Designing a minibinder against a Spirochaetales zinc/iron-chelating domain-containing protein

The surface that the binder covered on this Spirochaetales zinc/iron-chelating domain-containing protein was made largely of loops, bordered by strands and helices. It mixed aromatic and aliphatic side chains with charged ones. The starting design, a 66-residue minibinder, laid its first helix along this surface, with its second helix alongside.

Target sequence: MVTTFYEKGLLFSCTRCSSCCRYESGYVFLSQEDLLRLADYLKLGSREFIQLYCRWVPGPSDTEQLSLKEKSNKDCIFWNDGCTVYEARPLQCQLFPFWDIILSSADRWQNVSNDCPGMNQGRWYSPEEIEELRRLGKENRIISRRIEKNM

Starting binder sequence: QNSSSRSRLQILILYNQISRALYQFEEENEEELSRDFIEKFARKKAKNYGGRFSEEMVEELLELFQ

Modelled complex:
Amino acid sequence: MVTTFYEKGLLFSCTRCSSCCRYESGYVFLSQEDLLRLADYLKLGSREFIQLYCRWVPGPSDTEQLSLKEKSNKDCIFWNDGCTVYEARPLQCQLFPFWDIILSSADRWQNVSNDCPGMNQGRWYSPEEIEELRRLGKENRIISRRIEKNM
Amino acid sequence: QNSSSRSRLQILILYNQISRALYQFEEENEEELSRDFIEKFARKKAKNYGGRFSEEMVEELLELFQ
């Protein structure tokens, strides 16, 4: 039997502080569902959305994975005085801070909370809800393709 | 003074991205990834991002695939 530090649940509500969207936001990987949701939100076709807002980044072996672009200052492409697509956020962003690595210990959770004022306040999440969020993250399929090496 | 190019949050974001990418790749190819493959991929991504993982984080990542 595995005991987690969140047996009594956790508190979180996003304060829109933008720490996860700014200052080298990193890769924001997209599933097909994320792509469709974002494209529909902006009233674009998927191909046009990819061309305007996405980049293919190296994945494992000879694969590439689809991520949002970053601005030249390394903020997320959709950061402009707030996340301009907040209601259509990719699942990766929706699930923060309930990622496996953040939930791996109370110390890890506490350390992240120093950068995210939404943690330890706001809505209560039961252990069961947290486990469901973790499952959704594991099942989230990143759009991937093989790089053609022969010409 | 200690200078850091990345916040603790930014490194965890990168870790999450790497673990997700590796986990999906392993499932789609129905083969176990070697520790060397996982470690090289993770360190390369961290370097390209302008940072590095602690050895503890590398070991945690490797444990996910055992």

Every structure and binding outcome here came from computation, not from experiment. All mutations were in the binder, and each mutant was made from the running best and compared with it.

The first mutant, F41A with E60R, scored below the starting design. Binder Phe41, in the second helix, had rested on target Gly59 and Pro60, and alanine made no lasting contact. In the third helix, binder Glu60 had formed a salt bridge with target Arg108, whereas arginine brought two positive charges together. Either change could have caused the decline.

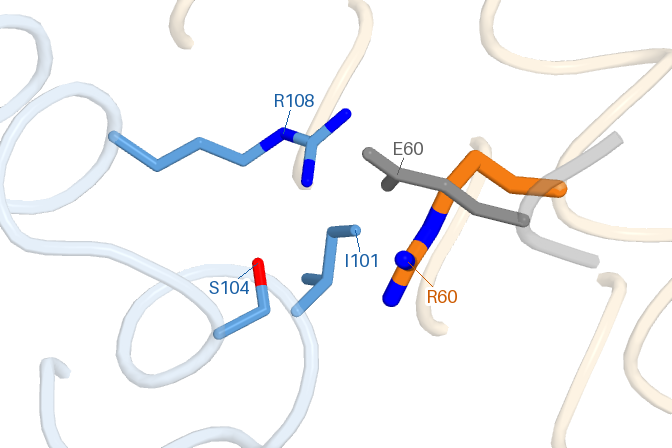
E60R near target Ile101, Ser104 and Arg108, with the old side chain gray, the new one orange and target residues blue. Dashes in these pictures mark polar contacts in a single prediction; a bond that most other predictions lack is treated as absent in the text.

R6F, L9E and L14K together were predicted to impair binding severely. Of these first-helix residues, only Leu9 had held steady contacts, against target Ser19 and Phe96. The mutant could not be placed reliably on the target. A carboxylate beside a phenyl ring was a plausible cause, although the other mutations may have contributed.

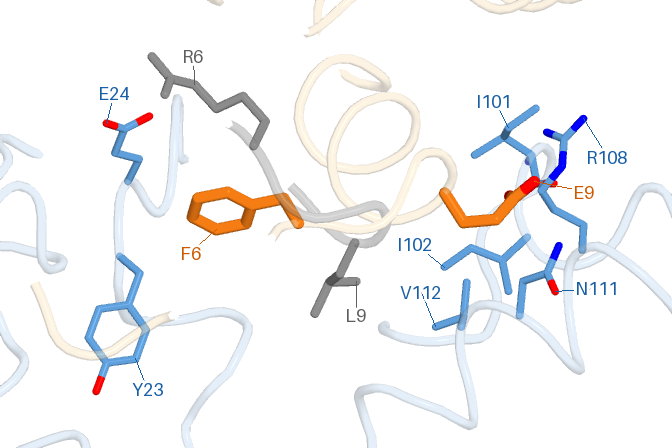
L9E and R6F laid onto the earlier design's pose, with target residues including Tyr23, Glu24, Ile101 and Val112.

Combining A21Y and F25M was predicted to destabilize the complex. Both original residues had touched target Pro60, with binder Phe25 also covering target Ser61 and Thr63. Aromatic rings stack well on proline, so losing the ring at 25 may have mattered, as may the added bulk at 21. The binding geometry became too uncertain to tell.

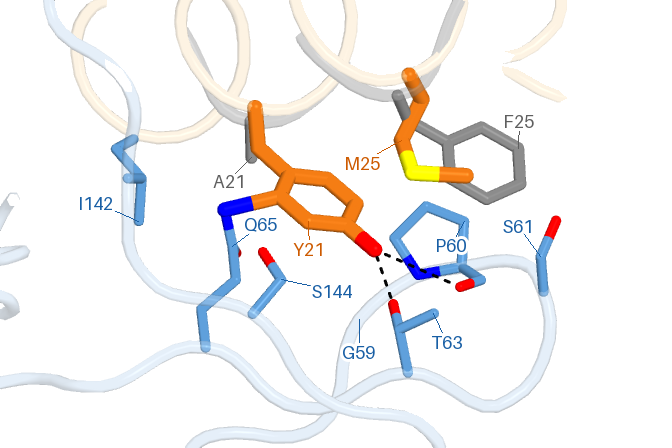
A21Y and F25M with target Gly59, Pro60, Ser61 and Thr63.

The single mutation E28Y scored far below the running best. Binder Glu28, late in the first helix, had no persistent partner in the starting model, yet tyrosine left the complex without a dependable pose. The contacts did not explain this loss.

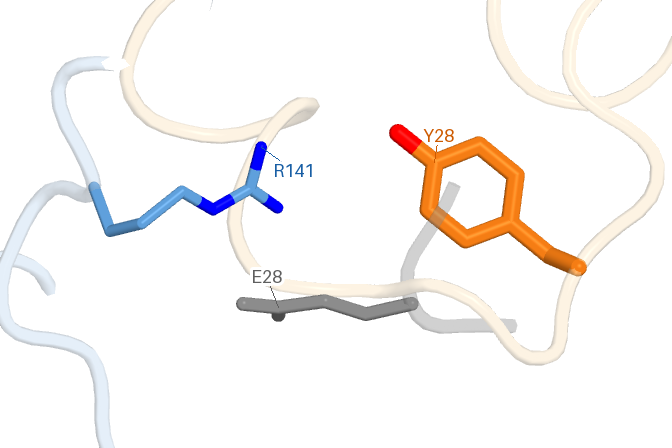
E28Y laid onto the earlier design's pose, with target Arg141.

I13V with E60D was predicted to diminish binding. Each mutation shortened a side chain by one carbon. Valine still touched target Trp99 and aspartate still paired with target Arg108, while binder Tyr49 lost contact with target Gly26. The shorter side chains may have fitted less snugly, but their effects could not be separated.

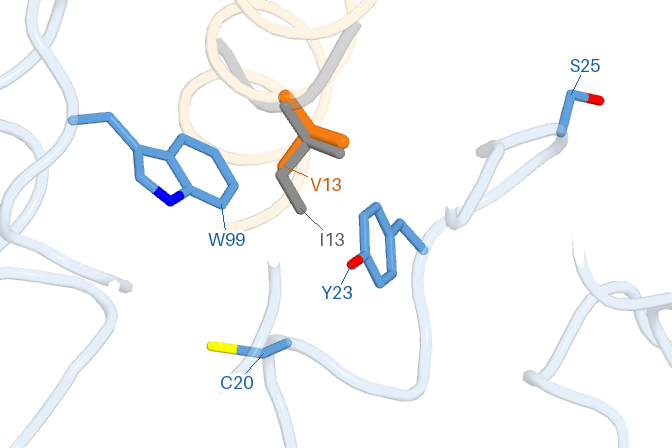
I13V with target Cys20, Tyr23, Ser25 and Trp99.

Y49K was predicted to improve binding. In the loop after the binder's second helix, tyrosine had simply leaned on target Gly26. Lysine formed a salt bridge with target Glu24 and a hydrogen bond to the backbone of target Ser25. A flexible, positive side chain apparently suited this acidic spot better, and the mutant became the running best.

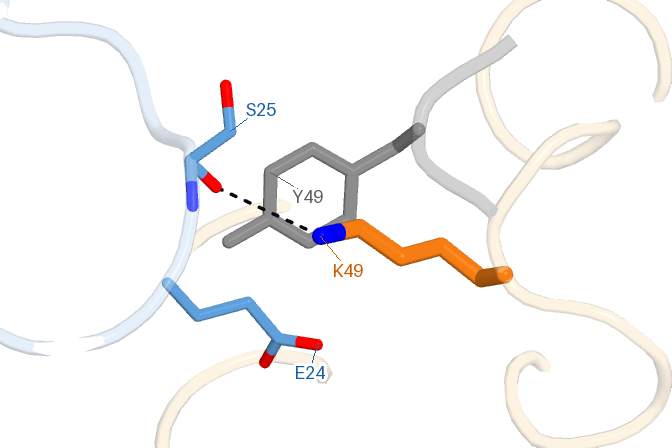
Y49K with target Glu24 and Ser25, the old binder laid onto the new pose.

The mutant carrying L12Y, I13W and A21D was predicted to destabilize the complex greatly. Binder Leu12, Ile13 and Ala21 had made nonpolar contacts with target Ile101, Trp99 and Pro60, respectively, and no credible pose survived their replacement. The large rings may have crowded the first helix off the surface, or aspartate may have been poorly tolerated against proline.

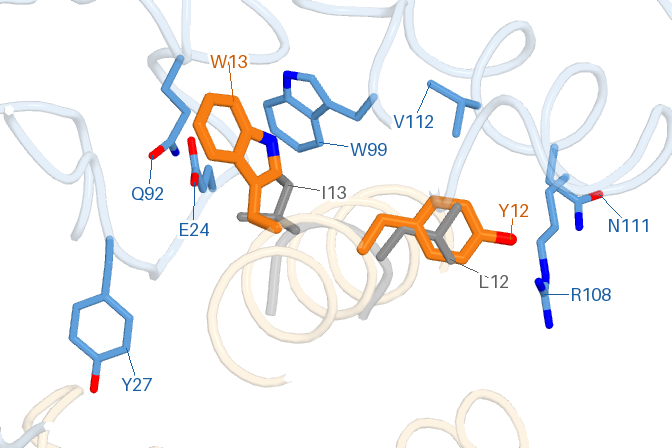
L12Y and I13W with target residues including Tyr27, Trp99, Arg108 and Val112.

Y15M, R20D and E28Q also scored far below the running best. In that design, binder Tyr15 lay against target Ile101, binder Arg20 hydrogen-bonded to target Gln92 and touched target Ile142, and binder Glu28 now paired with target Arg141. The mutant removed a ring, reversed one charge and neutralized another. Its placement was uncertain, and no single cause could be identified.

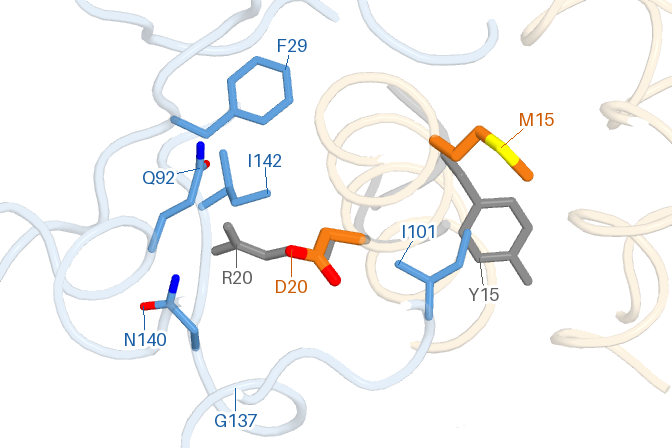
R20D and Y15M with target residues including Phe29, Gln92, Ile101 and Ile142.

L9R alone was predicted to impair binding. Leucine had sat among target Ser19, Phe96, Val112 and Asp115. Arginine gained a salt bridge with that aspartate and a hydrogen bond to the serine's backbone, but gave up the phenylalanine. Farther away, binder Phe41 left target Gly59 and Pro60. The new polar bonds apparently did not repay the lost nonpolar packing.

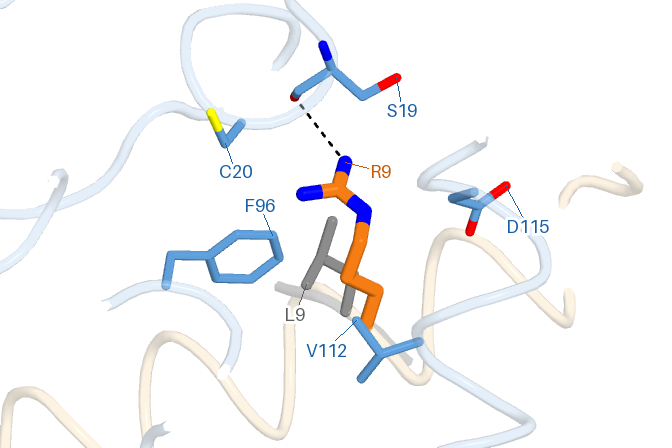
L9R with target Ser19, Cys20, Phe96, Val112 and Asp115.

With Q17E, the design scored below the running best. Midway along the first helix, glutamine had packed against target Tyr27 and Phe29 and hydrogen-bonded to the tyrosine's backbone. Glutamate preserved those contacts and added target Gly26, while binder Leu22 slipped off target Pro60. Since the two side chains are similar in shape, the likely cost was a partly buried charge without a positive partner.

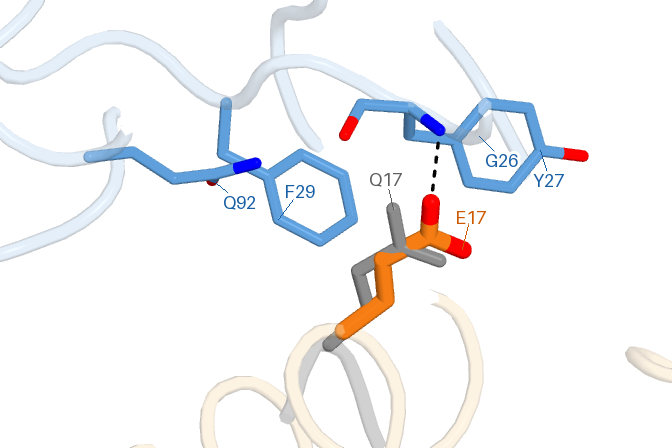
Q17E with target Gly26, Tyr27, Phe29 and Gln92.

E28R was predicted to destabilize the complex. The salt bridge to target Arg141 gave way to a close approach of like charges, and the binder shifted, losing the hydrogen bond from its Arg6 backbone to target Asp115. Together with the tyrosine result, this suggested that position 28 preferred an acid.

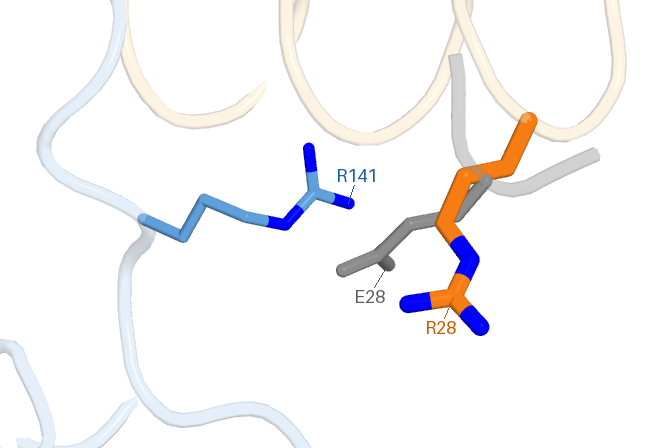
E28R with target Arg141.

A21F, L22A and K49R left predicted binding essentially unchanged, and the running best stayed. Phenylalanine at 21 kept target Pro60 and reached target Phe29, while alanine at 22 lost the proline. Arginine at 49 formed salt bridges with target Glu24 and Glu70, but binder Phe41 lost its hold on target Gly59 and Pro60. Gains and losses may have cancelled. Position 21 could evidently accommodate a ring in this setting.

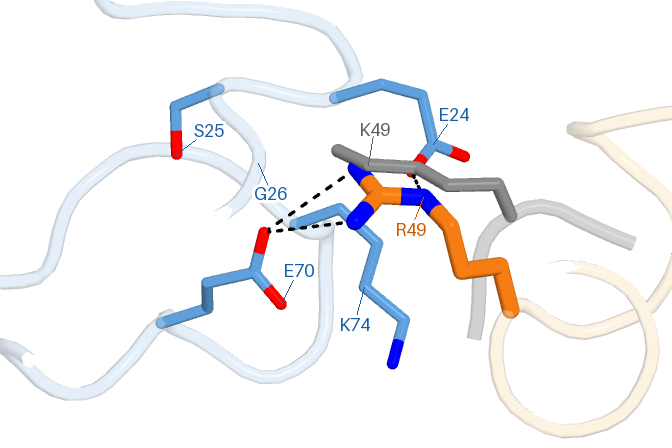
K49R with target Glu24, Ser25, Glu70 and Lys74, the old binder laid onto the new pose.

A steep drop in predicted binding followed L12E, E27K and F41I. Binder Leu12 had touched target Ile101, binder Glu27 had paired with target Arg141, and binder Phe41 had covered target Gly59 and Pro60. The mutant had no well-defined pose. An acid at a nonpolar contact, a lysine facing arginine and a missing ring were all plausible causes.

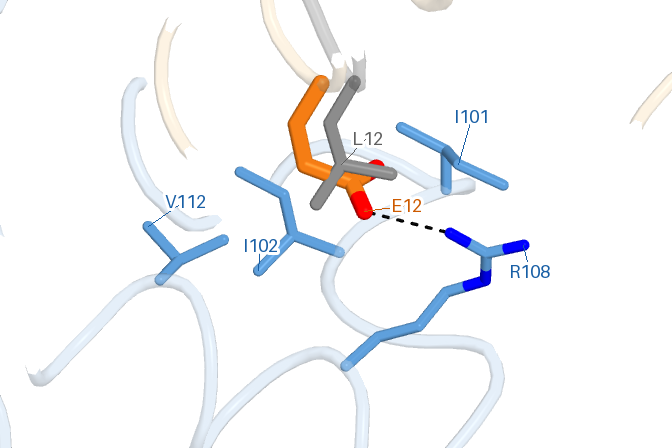
L12E with target Ile101, Ile102, Arg108 and Val112.

R20M, E28D and N48F were jointly predicted to boost binding. Methionine at 20 gave up arginine's hydrogen bond to target Gln92 but packed against target Phe29, Asn140 and Ile142. Aspartate at 28 retained the salt bridge to target Arg141, although binder Glu27 lost its own. In the binder's loop, Asn48 had no regular partner, whereas phenylalanine settled against target Tyr27 and Pro58. Broader nonpolar coverage probably helped, though no mutation was tested alone. All three were carried forward.

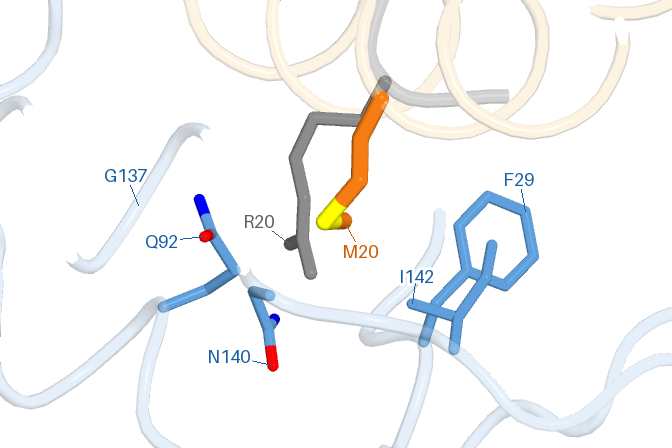
R20M with target Phe29, Gln92, Asn140 and Ile142.

Q17S with K45M was predicted to stabilize the complex. Like glutamine, serine at 17 touched target Tyr27 and Phe29, but it hydrogen-bonded to target Gln92 and the Tyr27 backbone in place of the Phe29 backbone. In the second helix, methionine at 45 stayed on target Tyr27 and traded lysine's hydrogen bond to the target Pro58 backbone for packing on that residue. Binder Met20 lost target Asn140 and Ile142. Either the compact hydroxyl or the uncharged methionine could have supplied the gain, and the pair entered the running best.

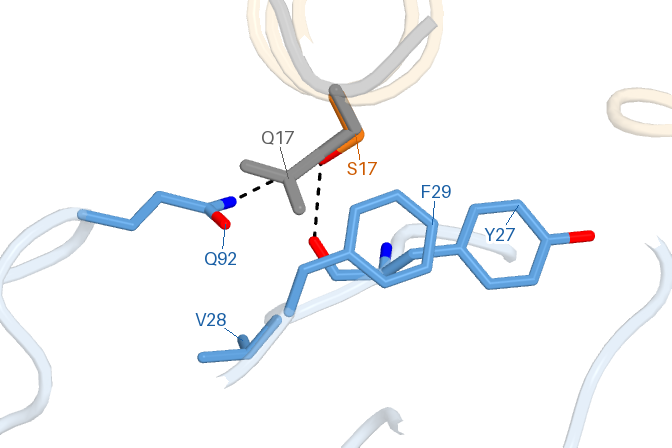
Q17S with target Tyr27, Val28, Phe29 and Gln92.

S17E was predicted to diminish binding. Glutamate kept the contacts with target Tyr27 and Phe29 but lost the hydrogen bond to target Gln92, and binder Leu9 parted from target Ser19. Glutamate had now scored below both glutamine and serine here, supporting the inference that this aromatic site disfavored a negative charge.

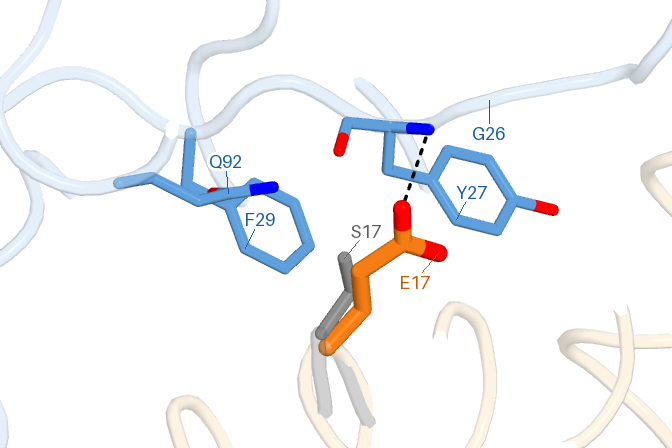
S17E with target Gly26, Tyr27, Phe29 and Gln92.

The best design overall carried Q17S, R20M, E28D, K45M, N48F and Y49K. It scored far above the start, and its interface was predicted with confidence.

Final binder sequence: QNSSSRSRLQILILYNSISMALYQFEEDNEEELSRDFIEKFARKMAKFKGGRFSEEMVEELLELFQ

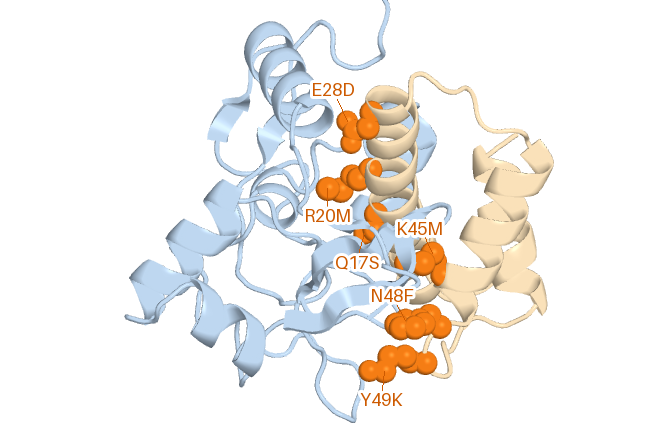
The whole final complex, with the target pale blue, the binder pale orange and side chains that differ from the start as orange spheres.

The predictions favored a first helix with nonpolar side chains along its contact face: binder Leu9 on target Phe96 and Val112, binder Leu12 and Tyr15 on target Ile101, and binder Ile13 on target Trp99. Position 17 did best with a neutral, polar residue beside target Tyr27, Phe29 and Gln92. The target stretch from Pro58 to Ser61 was covered mainly by binder Phe25, Phe37, Phe41, Met45 and Phe48. Methionine at 20 and 45, serine at 17 and phenylalanine at 48 were supported only as parts of combinations.

At the edges, the models favored an acid at binder position 28, facing target Arg141, and a basic residue at 49. The partner of that basic residue was not fixed: in the final model, binder Arg52 paired with target Glu24, while binder Lys49 bonded through its backbone to target Lys74 and lay near the like charge of target Arg55. The clearest choices to avoid, each predicted to impair binding on its own, were arginine at 9, glutamate at 17, and tyrosine or arginine at 28. Combinations that put an acid at 9, 12 or 21 also scored far lower.